# Swapping nanobody residues against a Methylobacterium DUF6894 protein

The binder covers a helix and neighbouring strands and loops on a DUF6894 family protein from an unclassified Methylobacterium, a surface mixing hydrophobic and charged side chains. All structures and outcomes here come from computer prediction, and real binding may differ.

Target: MRYFFDVHAGSLSDWDDVGIFVKDLDDAVSHATYMLAVVLGDIDRLGGDRHAVIMIRDSSGIPIATVKGHGREEPRVIFSLRR

Starting nanobody: QVQLQESGGGLVQAGGSLRLSCAASGSIYRILSAGWYRQAPGKQREFVAISLGSLTKYAGSVKGRFTISRDNAKNTVYLQMNSLEPEDTAVYYCNVAMPFREYWGQGTQVTVSA

Predicted structure:
Amino acid sequence: MRYFFDVHAGSLSDWDDVGIFVKDLDDAVSHATYMLAVVLGDIDRLGGDRHAVIMIRDSSGIPIATVKGHGREEPRVIFSLRR
Amino acid sequence: QVQLQESGGGLVQAGGSLRLSCAASGSIYRILSAGWYRQAPGKQREFVAISLGSLTKYAGSVKGRFTISRDNAKNTVYLQMNSLEPEDTAVYYCNVAMPFREYWGQGTQVTVSA
Repeated sequence: MRYFFDVHAGSLSDWDDVGIFVKDLDDAVSHATYMLAVVLGDIDRLGGDRHAVIMIRDSSGIPIATVKGHGREEPRVIFSLRR
Repeated sequence: QVQLQESGGGLVQAGGSLRLSCAASGSIYRILSAGWYRQAPGKQREFVAISLGSLTKYAGSVKGRFTISRDNAKNTVYLQMNSLEPEDTAVYYCNVAMPFREYWGQGTQVTVSA
């Protein structure tokens, strides 16, 4: 299934216009978790606050989950099962 | 897979300029961040510059002289090097972080003569 992965960190907003095929939503979350680790590491190198969010959008471009990182805490996954 | 090809190195007199290029080819989904590192003979590889989106940082020794930039349409990362000094002599490596892994170029030699 194709998912889109947007990166948000401080003033950075990097929208995914391409997307990537992964097996399922669990695999998409694992991918986003790796991306988050890379982004947080780069923020450390840049001297910024260690805070970032990866937004996962489905094939229609609709947000379905987010993976949030703050400091050295374990990443937090939030599913957008809504209203 | 992804391959990185650096170019633009060479021999230049002190005070001169060079522009390094690092072209990514293959199955490229997306570049998260890109950077340049350098290694002089007998020394450890050292950080030169990094780009994370629009955010950039430089090593103190090159700040104001070097500029990192990216052309995402061409999947290419650049390092513009101005006011070169003999101490800038090194093999320069590009590093590109993508969603599942990072990649390194093979390196390009920069030699600055007095």

Numbering runs sequentially along each chain, without an antibody scheme. Swapped residues are the binder's, and their contact partners are the target's. Each candidate is built on, and compared with, the best design so far: the current lead.

## Arg30→Glu, Leu32→Tyr

What happens when CDR1's Arg30, salt-bridged to Asp14 and Asp16, reverses charge while Leu32, against Met35 and Val38, turns aromatic?

Predicted binding is reduced, and no reliable pose emerges. Glutamate may be repelled by the aspartates, though tyrosine could contribute.

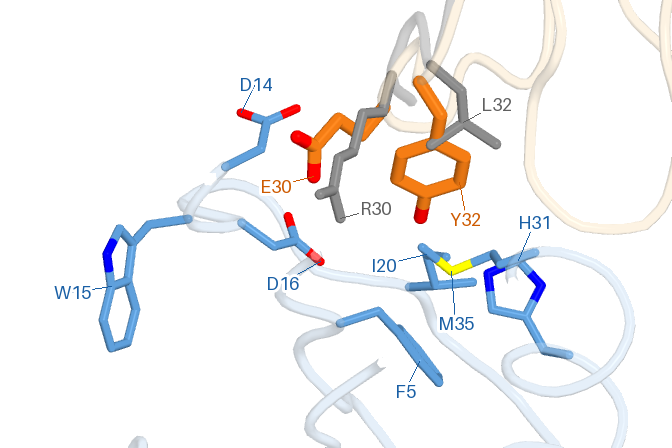
Arg30→Glu and Leu32→Tyr near target Asp14, Asp16 and Met35, with old side chains gray, new ones orange and target residues blue. Dashes in these pictures mark polar contacts in a single prediction; some don't hold up in repeat predictions, and the text doesn't count them.

## Arg30→Leu, Leu52→Asn, Lys57→Val, Phe100→Ile

How does neutralizing Arg30 combine with changing Leu52 (on Leu12 and Leu46), Lys57 (on Leu46) and Phe100 (on Ile20 and His31)?

The set is expected to hurt. Placement is uncertain, but leucine cannot form salt bridges, and asparagine may suit hydrophobic neighbours poorly.

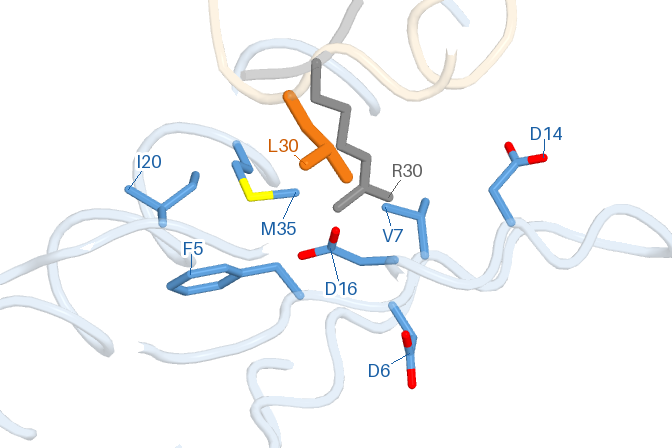
Arg30→Leu near target Asp14 and Asp16.

## Arg30→Tyr, Thr56→Lys

What does tyrosine do at the aspartate-binding position, with lysine replacing Thr56, which grazes Leu46?

Predicted binding drops, with no dependable pose. Tyrosine can donate a hydrogen bond but lacks the positive charge the aspartates probably favor.

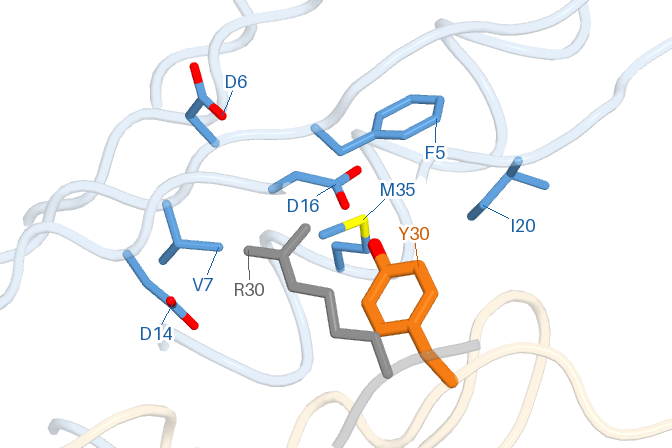
Arg30→Tyr near target Phe5, Asp14 and Asp16.

## Leu32→Tyr, Lys57→Tyr, Phe100→Arg, Arg101→Met

What follows from changing the residues on Met35 and Val38 (Leu32), Leu46 (Lys57), Ile20 and His31 (Phe100), and the edge of Tyr34 (Arg101)?

Expected binding is reduced and the arrangement unresolved. Tyr32 appears in another unfavorable candidate too, hinting at crowding against the helix.

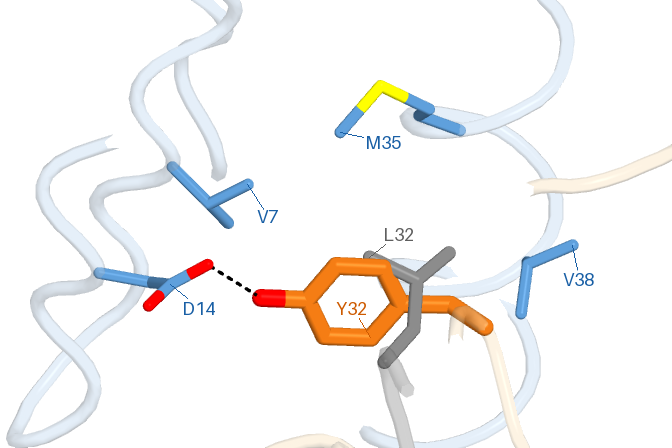
Leu32→Tyr near target Met35 and Val38.

## Gly53→Leu, Phe100→Arg

What if CDR2's Gly53, barely reaching Leu12, gains a side chain, while CDR3's Phe100, on Ile20 and His31, becomes charged?

Predicted binding is improved, making this the current lead. Leu53 packs against Val7 and Asp14, Arg100 rests on Tyr34, and binder Leu55 takes over the Leu12 contact from Leu52. Leucine plausibly fills space glycine left empty, though neither swap is tested alone.

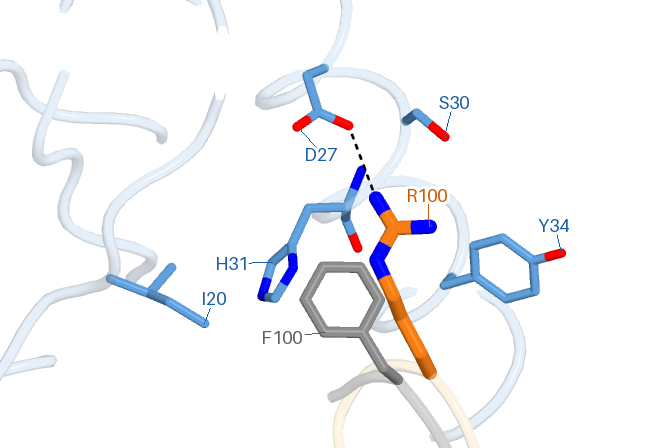
Phe100→Arg near target Asp27, His31 and Tyr34.

## Leu32→Phe, Ser33→Thr, Pro99→Gly, Arg100→Ser

How does the helix respond to changes at Leu32 (on Met35 and Val38), Ser33 (hydrogen-bonded to Asp42), Pro99 (on His31 and Met35) and Arg100 (on Tyr34)?

Predicted binding falls sharply, leaving no trustworthy pose. A ring at 32 may crowd the helix, and serine lacks arginine's reach.

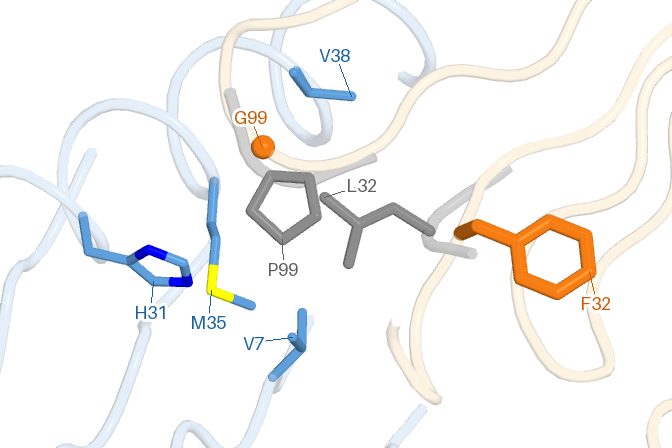
Pro99→Gly and Leu32→Phe, laid onto the earlier design's pose, near target His31, Met35 and Val38.

## Arg30→Lys, Met98→Phe

What if Arg30's aspartate partners meet a different positive residue, while Met98, brushing Val38, becomes aromatic?

The pair is expected to hurt greatly, and the complex is poorly defined. Lysine lacks arginine's broad hydrogen-bonding tip, so charge may be insufficient, but Phe98 could equally be responsible.

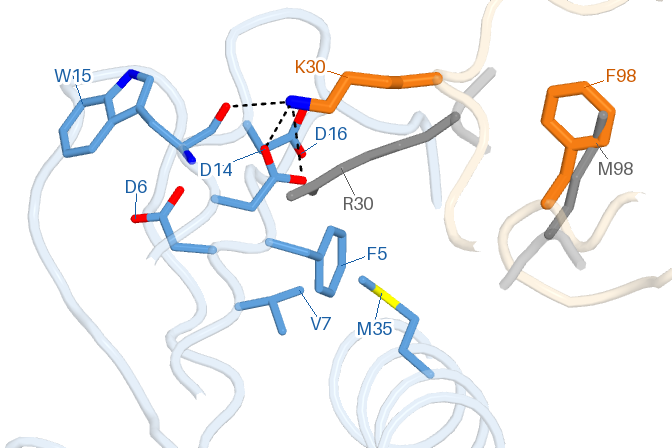
Arg30→Lys and Met98→Phe, with target Asp14, Asp16 and Met35.

## Tyr29→Arg, Leu52→Phe

Tyr29 hydrogen-bonds to Asp16 and lies along Val18, Gly19, Ile20 and His31, while Leu52 meets Asp42 and Ile43. What does replacing both do?

Predicted binding is greatly reduced. With no settled pose, one can only suspect that phenylalanine is too bulky or arginine ill-suited.

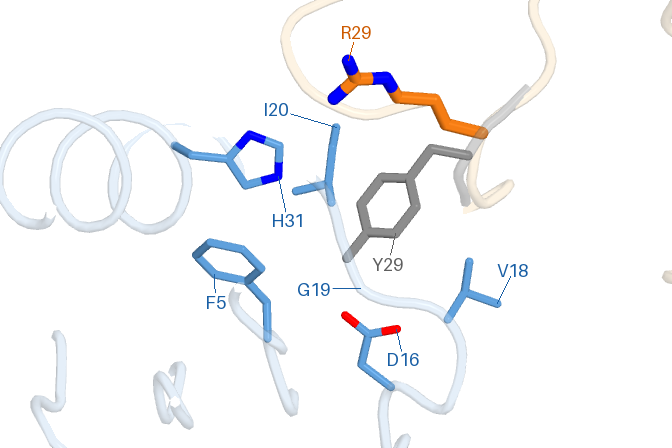
Tyr29→Arg, laid onto the earlier design's pose, near target Asp16, Val18 and Ile20.

## Tyr29→Arg, Leu52→Pro

And if Tyr29, beside Asp16, again becomes arginine while Leu52, on Asp42 and Ile43, becomes proline?

Expected binding is again far weaker, with no clear placement. Proline may distort CDR2, although the shared Arg29 remains a suspect.

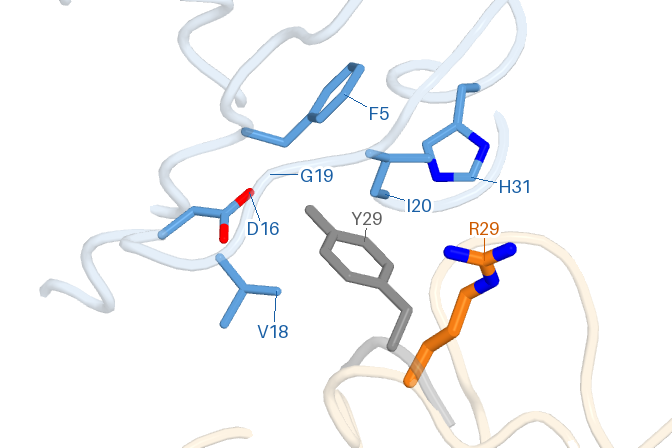
Tyr29→Arg near target Asp16, Gly19 and Ile20.

## Tyr29→Asp, Pro99→Gly

What comes of shortening both Tyr29, spread from Asp16 to Ile20, and Pro99, against His31 and Met35?

These swaps are expected to help and enter the current lead. Asp29 makes no lasting contact, and Gly99 only skims Tyr34. Binder Leu32 gains Tyr34 and Leu52 gains Leu12 and Val39, while Arg30 loses its bonds to Phe5 and Asp14. The binder may settle differently, but these contacts do not clearly explain the gain.

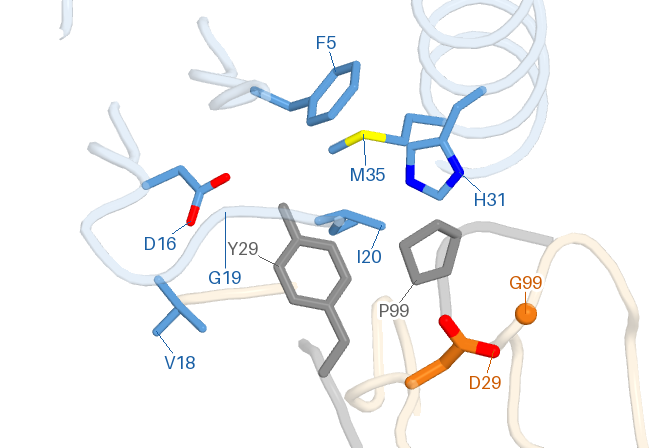
Tyr29→Asp and Pro99→Gly near target Asp16, Ile20, His31 and Met35.

## Leu53→Phe, Arg101→Glu

What happens when Leu53, against Val7, Leu12 and Asp14, grows, and Arg101, grazing Tyr34, turns negative?

Predicted binding is reduced. Phe53 keeps the same partners, Glu101's backbone replaces Met98's in hydrogen-bonding to Tyr34, and Arg30 regains Asp14. Binder Leu32 loses Val38, so poorer helix packing may be the cost.

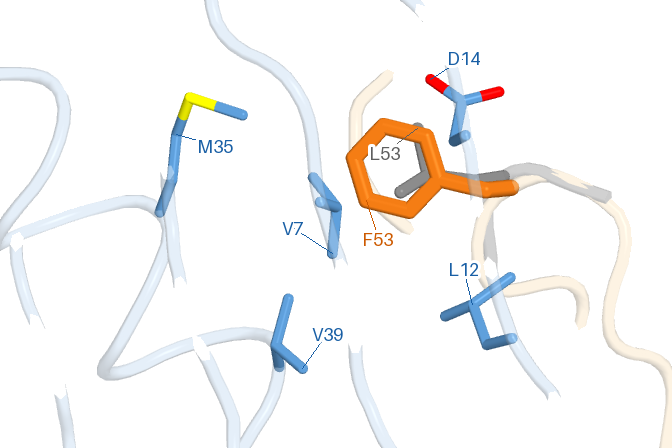
Leu53→Phe near target Val7, Leu12 and Asp14.

## Leu55→Glu, Arg100→Gly

Leu55 lightly touches Leu12, Ile43 and Leu46, while Arg100 now salt-bridges Asp27, hydrogen-bonds to His31 and lies on Tyr34. How do glutamate and glycine compare?

Predicted binding is much reduced, and no convincing pose forms. Glycine cannot supply arginine's side-chain bonds, and glutamate probably dislikes hydrophobic surroundings.

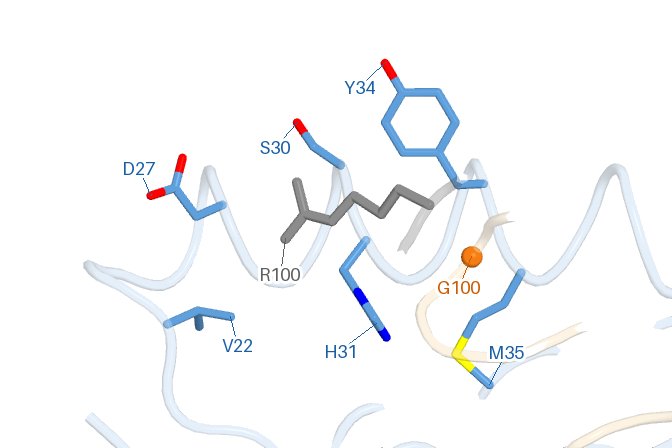
Arg100→Gly near target Asp27, His31 and Tyr34.

## Leu55→Trp, Arg100→Met

What about large hydrophobic replacements for Leu55, near Leu12 and Leu46, and Arg100, bonded to Asp27 and His31?

They are expected to hurt badly. Trp55 packs against Leu12 and Leu46, and binder Ser54 gains a hydrogen bond to Asp14. Met100 keeps only Tyr34, suggesting that added packing cannot repay the lost polar bonds.

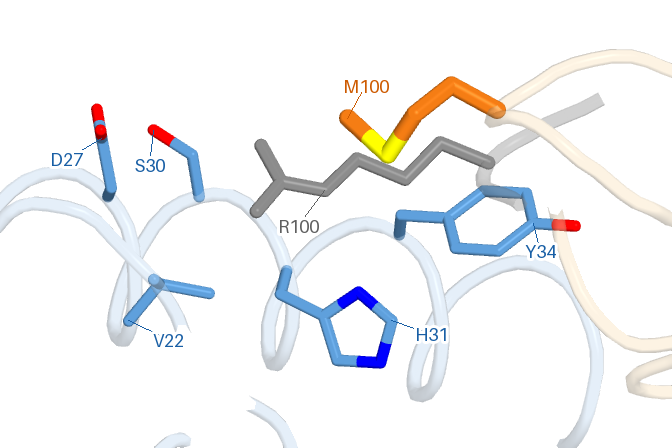
Arg100→Met near target Asp27, His31 and Tyr34.

## Leu32→Pro, Ser33→Tyr

What if rings replace Leu32, on Tyr34, Met35 and Val38, and Ser33, hydrogen-bonded to Asp42?

Expected binding drops steeply, with placement unresolved. Proline may bend CDR1, and tyrosine may overfill serine's space.

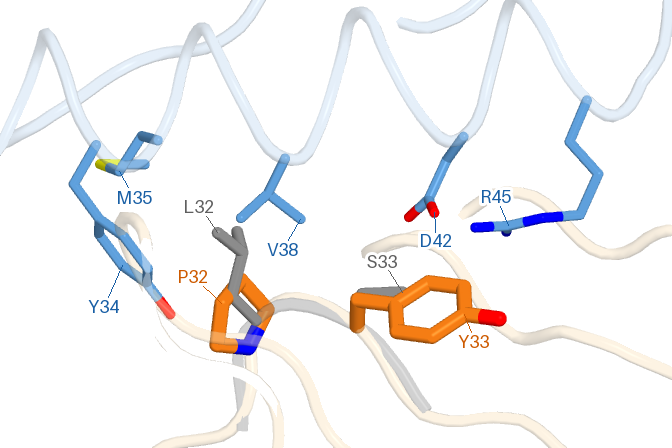
Leu32→Pro and Ser33→Tyr, laid onto the earlier design's pose, near target Met35, Val38 and Asp42.

## Leu52→Phe, Leu53→Ile

How do other hydrophobic shapes fare at Leu52 (on Leu12, Val39 and Asp42) and Leu53 (on Val7, Leu12 and Asp14)?

Predicted binding is strongly reduced, without a reliable pose. Both positions stay hydrophobic, so shape probably matters in at least one.

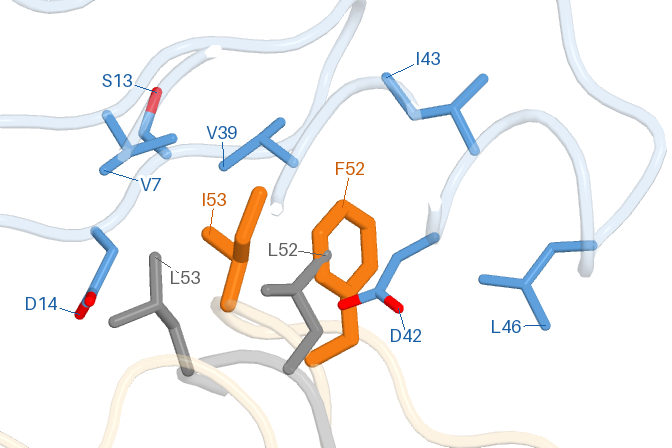
Leu52→Phe and Leu53→Ile near target Val7, Asp14, Val39 and Asp42.

## Ile28→Thr, Lys57→Ile, Tyr58→Ser, Glu102→Asp

What results when Lys57, on Leu46, turns hydrophobic alongside swaps at Ile28, Tyr58 and Glu102, which lack persistent contacts?

Predicted binding is greatly improved, and this becomes the current lead. Ile57 packs against Asp42 and Leu46, Asp102 brushes Tyr34, and Thr28 and Ser58 stay clear. Binder Arg30 regains Asp14, Leu55 packs against Leu12, and Arg101's backbone bonds to Tyr34. Leu32 releases Tyr34, while Phe47 and Ile50 release Leu46. Isoleucine may cover the helix end better, but no swap is isolated.

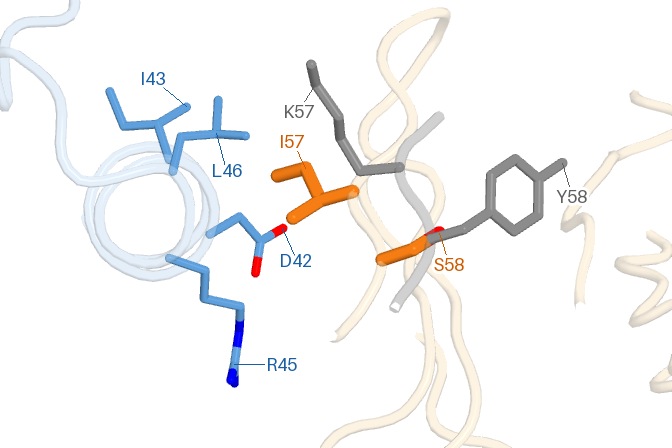
Lys57→Ile and Tyr58→Ser near target Asp42, Arg45 and Leu46.

## What does this target want from a binder?

That last candidate is the best overall, with a confidently modelled interface and predicted binding far above the start. It carries Thr28, Asp29, Leu53, Ile57, Ser58, Gly99, Arg100 and Asp102.

Final nanobody: QVQLQESGGGLVQAGGSLRLSCAASGSTDRILSAGWYRQAPGKQREFVAISLLSLTISAGSVKGRFTISRDNAKNTVYLQMNSLEPEDTAVYYCNVAMGRRDYWGQGTQVTVSA

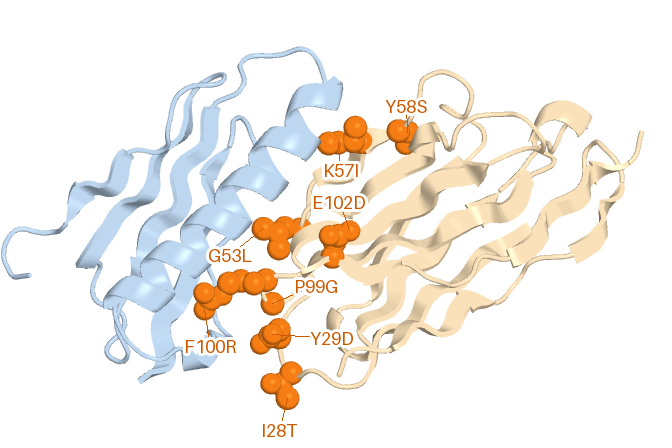
The final complex, target pale blue and binder pale orange, with side chains that differ from the start as orange spheres.

The predictions favor arginines facing the target's acidic spots: binder Arg30 at Asp14 and Asp16, and Arg100 at Asp27, His31 and Tyr34. Between and beyond them, they favor aliphatic packing: Leu32 on Met35 and Val38, Leu52 on Leu12 and Val39, Leu53 on Val7 and Leu12, Leu55 on Leu12, and Ile57 on Leu46. Small, polar Ser33 hydrogen-bonds to Asp42, and the binder's framework Tyr37 and Phe47 hold target Arg45.

They disfavor replacing either arginine, putting aromatics at 32, 33, 52 or 53, proline at 32 or 52, and arginine at 29. Because swaps always come in groups, these preferences remain inferences.